# Antibody Fv variants against the acyl-coenzyme A thioesterase THEM4

A helix-borne histidine, lying among aliphatic side chains and close to the N-terminal strand, marked the site studied on acyl-coenzyme A thioesterase THEM4 from Mycobacteriales. The binder was an antibody Fv. All structures were modelled, and every binding outcome was a prediction drawn from them rather than a measurement.

Target sequence: MVSEVVCPPEEEGGPDVAHGGWTASVMDELVGHTLVLRNELAVTGTLTVKFVKPVPVGWDLVGRAWITAREGRKVFVSATLELKSSGAILASADAVMVKRPADHFTDHYRWLEEQ

Starting Fv: VH: EVQLVESGGGLVQPGGSLRLSCAASGFTLMFFAMNWVRQAPGKGLEWVGEIDTSKYNYTTHYAESVKGRFTISRDDSKNSLYLQMNSLKTEDTAVYYCARLAQKGYIRFLEDYKNAPWGQGTTVTVSS VL: DIVMTQTPLSLSVTPGQPASISCKSSQSLVSRSGYTYLNWVLQKPGQSPQRLIYEVSKRASGVPDRFSGSGSGTDFTLKISRVEAEDVGVYYCMQSLGLTTFGQGTKLEIK

In silico complex, binder last:
């Protein structure tokens, strides 16, 4: 799966550099959308993000994600965030996505109401 | 195969009401903002409104011509989109399409744009 | 609202000849992230609309390479290098930077 990505000015964490939290949220979206494209409902079980280089605000980036393995309800997904101009990797992620039934969010609301 | 199918069109008198449905198949509706677009006989395309995902609290926006009379809703568990039309006028006569239109934001997933579907349309006629 | 203005509104073309359609927006369609939210939609006779071009110049799935889009800011052009009989229909430019709006449409006919 391939995407085009740009860090908007409001997500600056340092001078012309993306906030690490924004970068992590992008990586989560990349890994999750890989399953959206396959029409598979899943939630993030674990997400590990490696911050390799500063992510520049306003530069053209490429996000990539792919499935590496499947084990029962678990789908293992990797992602990269790269400079479009050079292909340099700025961040990478590994995730365990957990497939859920269509009523997953209803069950979550019931649990909250019981607390 | 990604499809959108509208239903519920028909003949209605001015001042009446009608509810349109749009059934999605081949993709999970809950991840996408959805739109209604209409086309009056012999006229161009007119955007009617949009409804966002649960991530954005199902926020809706409407064209000024329908604001206060039309309501867009969705039921993600049924993979379905709806248009409630009240206080109908003769100028509301059109073919109504549901569509998955452009993504907004800082991430643009290339596969989503290449195959963005339009429905086949359902005809609404408002006349006395 | 962002107003989209197409010219011409009607176009008759001999098969094999080029065609060009202009679209102008009332304000820039470039977002803060640098994306240009300009699309082209084709409606063939008796059919639903279909996406033709997204992000100014990118072809949707199944669109032949004789279709090309260009432009920037407020001025955009759709070109067909060699018109074929299957290209007849109404072409709309569409913006999605703000609330979605369409141009008036350009009817393409074969003469």

Binder residues carry the prefix H: or L: for the heavy or light chain and are numbered sequentially along each chain; unprefixed residues belong to the target. In the starting model, CDR-H3 formed backbone hydrogen bonds with Val2, Glu4 and Val6 and laid side chains against the helical surface from Trp22 to Leu37. CDR-H1 met Val36 and Phe105, CDR-H2 reached Glu29, and CDR-L1 rested on Glu4. Each mutant was compared with the template, meaning the best design up to that point.

(1) H:glutamate 111 to aspartate shortened a CDR-H3 side chain that lay against Leu37. Predicted binding was essentially unaffected, and the change was not kept. The aspartate only grazed Met1, Val2 and Leu37, while L:Tyr37 gained a contact with Glu4. The glutamate's contact with Leu37 was probably minor or easily offset.

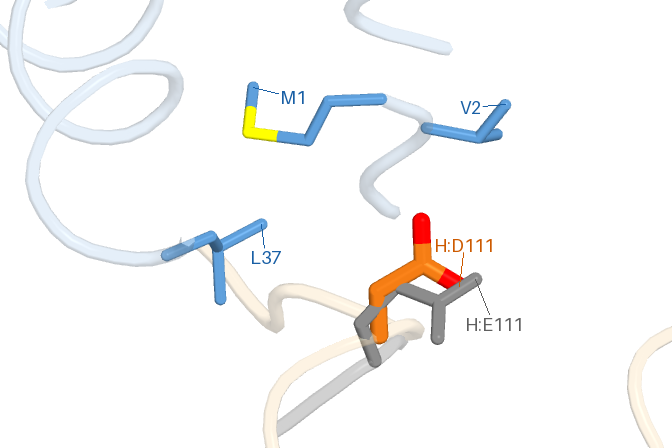
H:glutamate 111 to aspartate, with the old side chain in gray, the new one in orange, and target Met1, Val2 and Leu37 in blue. Here and below, any dashes link polar atoms that lie close in one sampled model; the text counts only contacts that most of the models share.

(2) H:threonine 28 to leucine replaced a CDR-H1 residue that just brushed Asn39. The computed verdict was unchanged binding, so the threonine stayed. Leucine settled against Leu41 in a target loop, but this hydrophobic contact was apparently insufficient to make a difference.

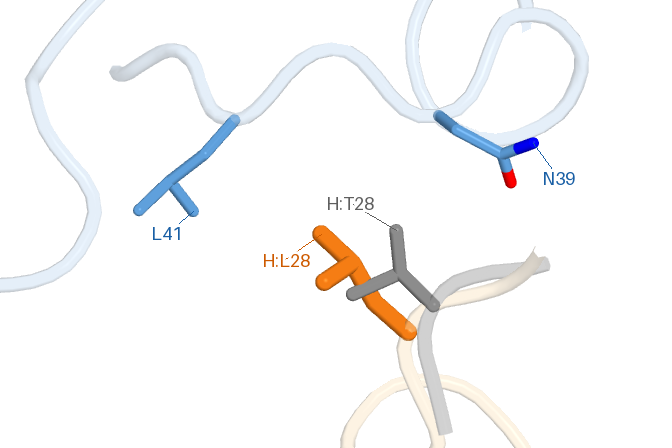
H:threonine 28 to leucine, shown with target Asn39 and Leu41.

(3) H:tyrosine 106 to asparagine was combined with L:serine 33 to tyrosine. H:Tyr106, in CDR-H3, had covered Pro8, Trp22 and Val26 while its backbone bonded to Val6; L:Ser33, in CDR-L1, had scarcely reached Val6. Carrying both changes, the binder was predicted to attach about as firmly as the template, and the pair was set aside. H:Asn106 kept the backbone bond and Pro8 but lost Trp22 and Val26, and L:Tyr33 only skimmed Val6 and Asp60. Either the heavy-chain ring was dispensable or the two changes offset each other.

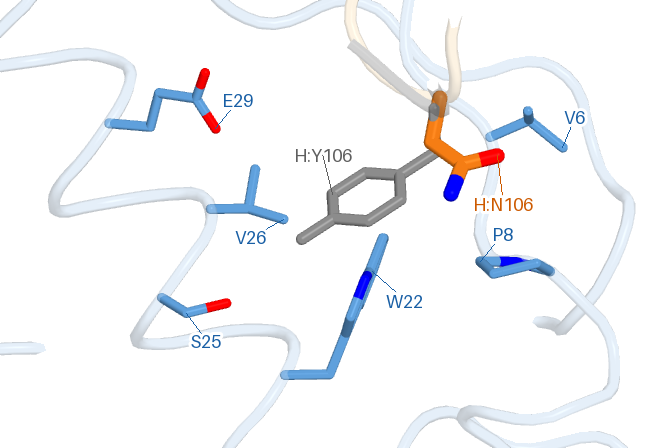
H:tyrosine 106 to asparagine, with target residues including Val6, Pro8, Trp22 and Val26.

(4) H:phenylalanine 31 to glutamate and H:tyrosine 106 to valine removed two rings, the first from Val36 and the second from Pro8, Trp22 and Val26. Against the template, predicted binding was worse, and neither change was retained. H:Glu31 still met Val36, and H:Val106 kept the same contacts as the asparagine had. That similarity cast suspicion on placing a carboxylate against hydrophobic Val36, although the changes were not tested separately.

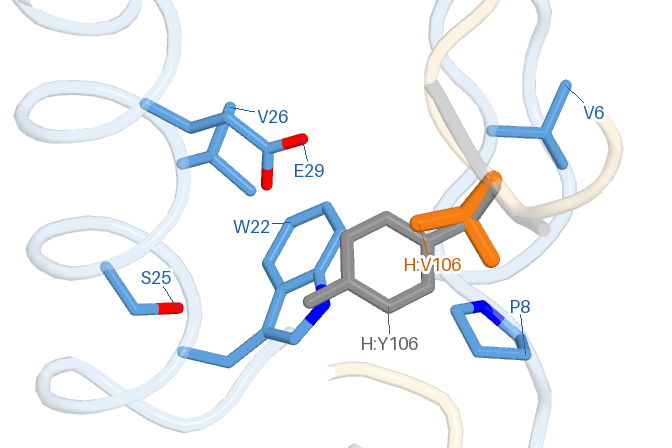
H:tyrosine 106 to valine, with target residues including Val6, Pro8, Trp22 and Val26.

(5) H:phenylalanine 32 to tyrosine was paired with L:tyrosine 35 to tryptophan. The old rings, in CDR-H1 and CDR-L1, had touched Val36 and Glu4, respectively. In the models, this mutant seemed to bind far more strongly than the template, and it became the new template. H:Tyr32 lay against His33 as well as Val36, and L:Trp35 extended across Glu4, Val5 and Val6. Wider aromatic coverage of the helix, the N-terminal segment or both plausibly produced the gain, but neither change could be credited alone.

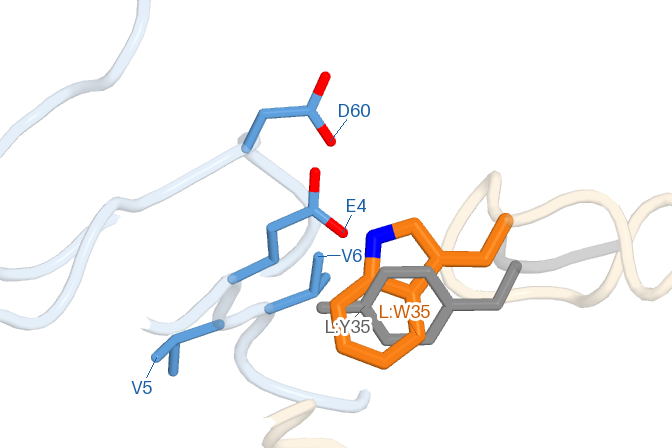
L:tyrosine 35 to tryptophan, shown with target Glu4, Val5, Val6 and Asp60.

(6) H:phenylalanine 27 to tyrosine and H:tyrosine 32 to asparagine both altered CDR-H1. H:Phe27 had made only glancing contact with Asn39, whereas H:Tyr32 had rested on His33 and Val36. If both changes were made, the binder was expected to bind far worse, so the template stood. H:Tyr27 remained at the margin, and H:Asn32 had no stable contact with the target. Loss of the ring against the helix was the likelier cause.

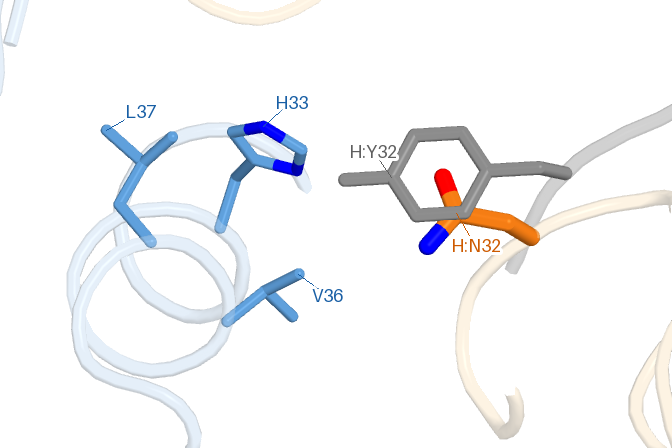
H:tyrosine 32 to asparagine, shown with target His33, Val36 and Leu37.

(7) Here L:serine 33 to tyrosine was examined alone, in a template where the serine lay against Val6. Predicted binding was enhanced, and the change was carried forward. The tyrosine covered both Val6 and Pro8, although H:Tyr106 lost its contact with Val26. A ring probably buried this nonpolar loop surface better than serine could. In mutant 3, with different residues at H:106 and L:35, the same tyrosine had hardly engaged the target.

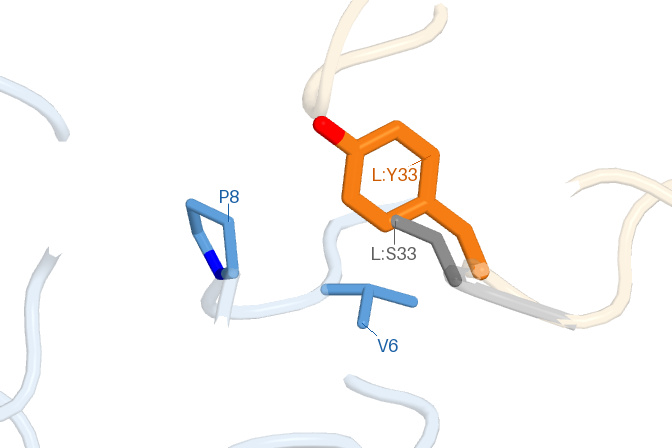
L:serine 33 to tyrosine, shown with target Val6 and Pro8.

(8) L:arginine 32 to serine was made together with L:threonine 100 to isoleucine. The CDR-L1 arginine had formed a salt bridge with Glu10, and the CDR-L3 threonine had no persistent target contact. The predicted verdict was unchanged binding, and the template was kept. Neither new residue engaged the target. The salt bridge therefore appeared to contribute little, as is common when water competes for an ion pair.

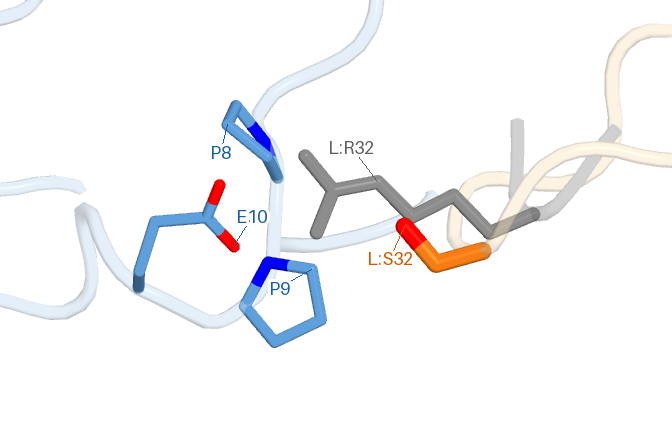
L:arginine 32 to serine, shown with target Pro8, Pro9 and Glu10.

(9) L:tryptophan 35 to phenylalanine reduced the ring system spanning Glu4, Val5 and Val6. Carrying it, the binder was expected to attach with about equal firmness, and tryptophan remained in the template. Phenylalanine held Glu4 and Val6 but not Val5. Elsewhere, H:Tyr32 lost His33, and H:Arg108 lost its packing and salt bridge with Glu4. These contacts were apparently not essential, and a smaller ring that still reached Val6 seemed sufficient.

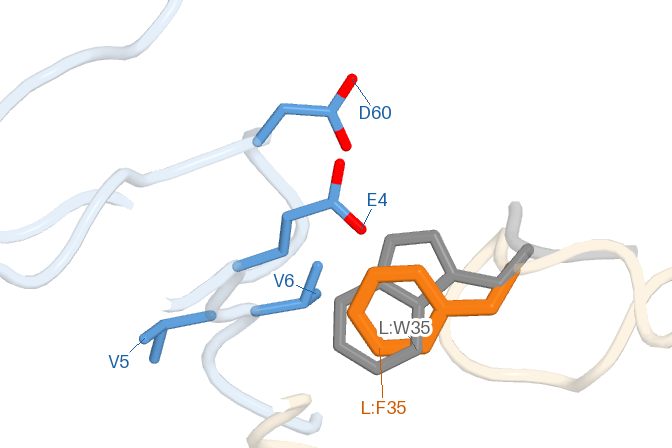
L:tryptophan 35 to phenylalanine, shown with target Glu4, Val5, Val6 and Asp60.

(10) H:phenylalanine 109 to threonine replaced a CDR-H3 ring that bridged Met1 and Ser3 on the strand and His33 on the helix. Relative to the template, computed binding was worse, and the change was dropped. Threonine touched Met1, His33 and Leu37 and hydrogen-bonded to Ser3. The new bond presumably could not compensate for the loss of aromatic bulk between strand and helix.

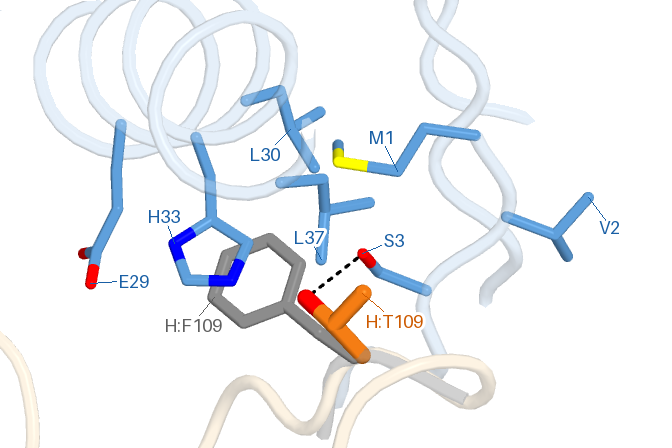
H:phenylalanine 109 to threonine, with target residues including Met1, Ser3, His33 and Leu37.

(11) H:phenylalanine 109 to serine was combined with L:tryptophan 35 to valine. The former ring had contacted Met1, Ser3 and His33, and the latter Glu4, Val5 and Val6. This mutant appeared in the predictions to bind far less strongly than the template and was discarded. H:Ser109 made only faint contacts, and L:Val35 made no lasting ones. Both side chains were probably too short to fill the vacated spaces, though their shares of the loss were unresolved.

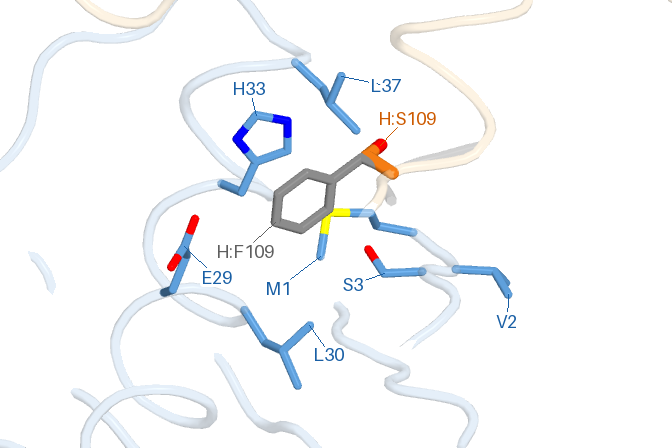
H:phenylalanine 109 to serine, with target residues including Met1, Val2, Ser3, His33 and Leu37.

(12) H:phenylalanine 31 to isoleucine and L:tyrosine 33 to histidine changed one residue resting on Val36 and another covering Val6 and Pro8. If both were made, the binder was predicted to bind worse, so neither was adopted. The new side chains kept the same partners, while H:Tyr106 gained packing against Val6 and H:Phe109 against Glu29. The contacts did not explain the loss.

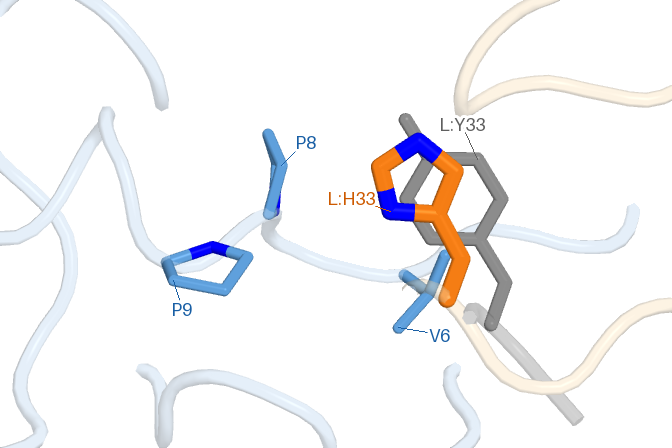
L:tyrosine 33 to histidine, shown with target Val6, Pro8 and Pro9.

(13) H:threonine 28 to isoleucine was examined in a template where the threonine hydrogen-bonded to Asn39, partly through backbone atoms. Modelled binding was enhanced, and the mutant became the template. Isoleucine traded the hydrogen bonds for packing along Asn39, Glu40 and Leu41. Leucine had reached only Leu41 and brought no gain, so a β-branched hydrophobic shape may have fitted this loop better, although the two were tested on different templates.

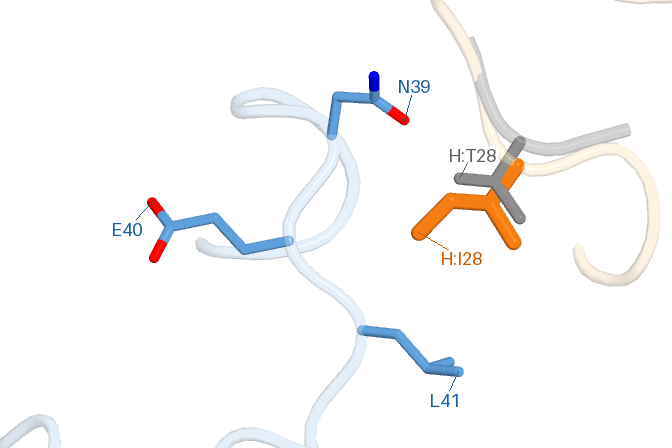
H:threonine 28 to isoleucine, shown with target Asn39, Glu40 and Leu41.

(14) H:tyrosine 32 to tryptophan enlarged the ring lying on His33 and Val36. The computed verdict was reduced binding, and the tyrosine was retained. Tryptophan touched the same residues, so the contacts offered no explanation; the bulkier indole may have fitted the helix surface less well.

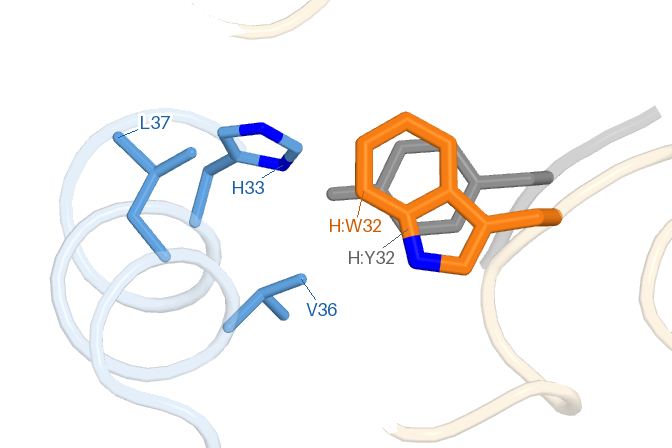
H:tyrosine 32 to tryptophan, shown with target His33, Val36 and Leu37.

The best design overall was mutant 13, which carried H:threonine 28 to isoleucine, H:phenylalanine 32 to tyrosine, L:serine 33 to tyrosine and L:tyrosine 35 to tryptophan. It was predicted to bind far better than the starting Fv, and its interface was modelled with confidence.

Final Fv: VH: EVQLVESGGGLVQPGGSLRLSCAASGFILMFYAMNWVRQAPGKGLEWVGEIDTSKYNYTTHYAESVKGRFTISRDDSKNSLYLQMNSLKTEDTAVYYCARLAQKGYIRFLEDYKNAPWGQGTTVTVSS VL: DIVMTQTPLSLSVTPGQPASISCKSSQSLVSRYGWTYLNWVLQKPGQSPQRLIYEVSKRASGVPDRFSGSGSGTDFTLKISRVEAEDVGVYYCMQSLGLTTFGQGTKLEIK

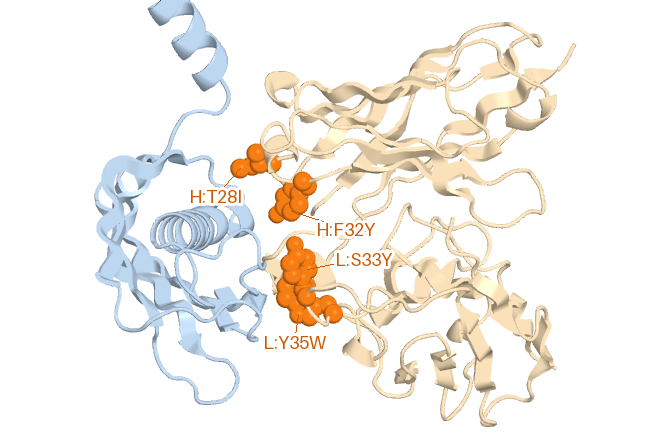
The final complex, with the target in pale blue, the binder in pale orange, and side chains that differ from the start as orange spheres.

The predictions favored a binder that paired CDR-H3 with the target's N-terminal strand and covered the neighboring surfaces with well-fitted, largely nonpolar side chains. In the final model, the backbones of H:Tyr106, H:Arg108 and H:Leu110 bonded to Val6, Glu4 and Val2. H:Ile107 lay on Val5, Val26 and Glu29, H:Met30 met Phe105, H:Lys55 paired with Glu29, and H:Asp112 bonded to His33, though these four binder positions were never varied.

Among the tested positions, the models favored phenylalanine at H:109 between strand and helix, tyrosine at H:32 against His33 and Val36, and isoleucine at H:28 along the Asn39 to Leu41 loop. On the light chain, they favored tyrosine at L:33 by Val6 and either tryptophan or phenylalanine at L:35 over Glu4 and Val6. The salt bridges from L:Arg32 and H:Arg108 appeared to matter less. The predictions argued against small polar residues at H:109 and tryptophan at H:32. On the evidence of paired changes only, they also disfavored asparagine at H:32, histidine at L:33, valine at L:35, and glutamate or isoleucine in place of H:Phe31.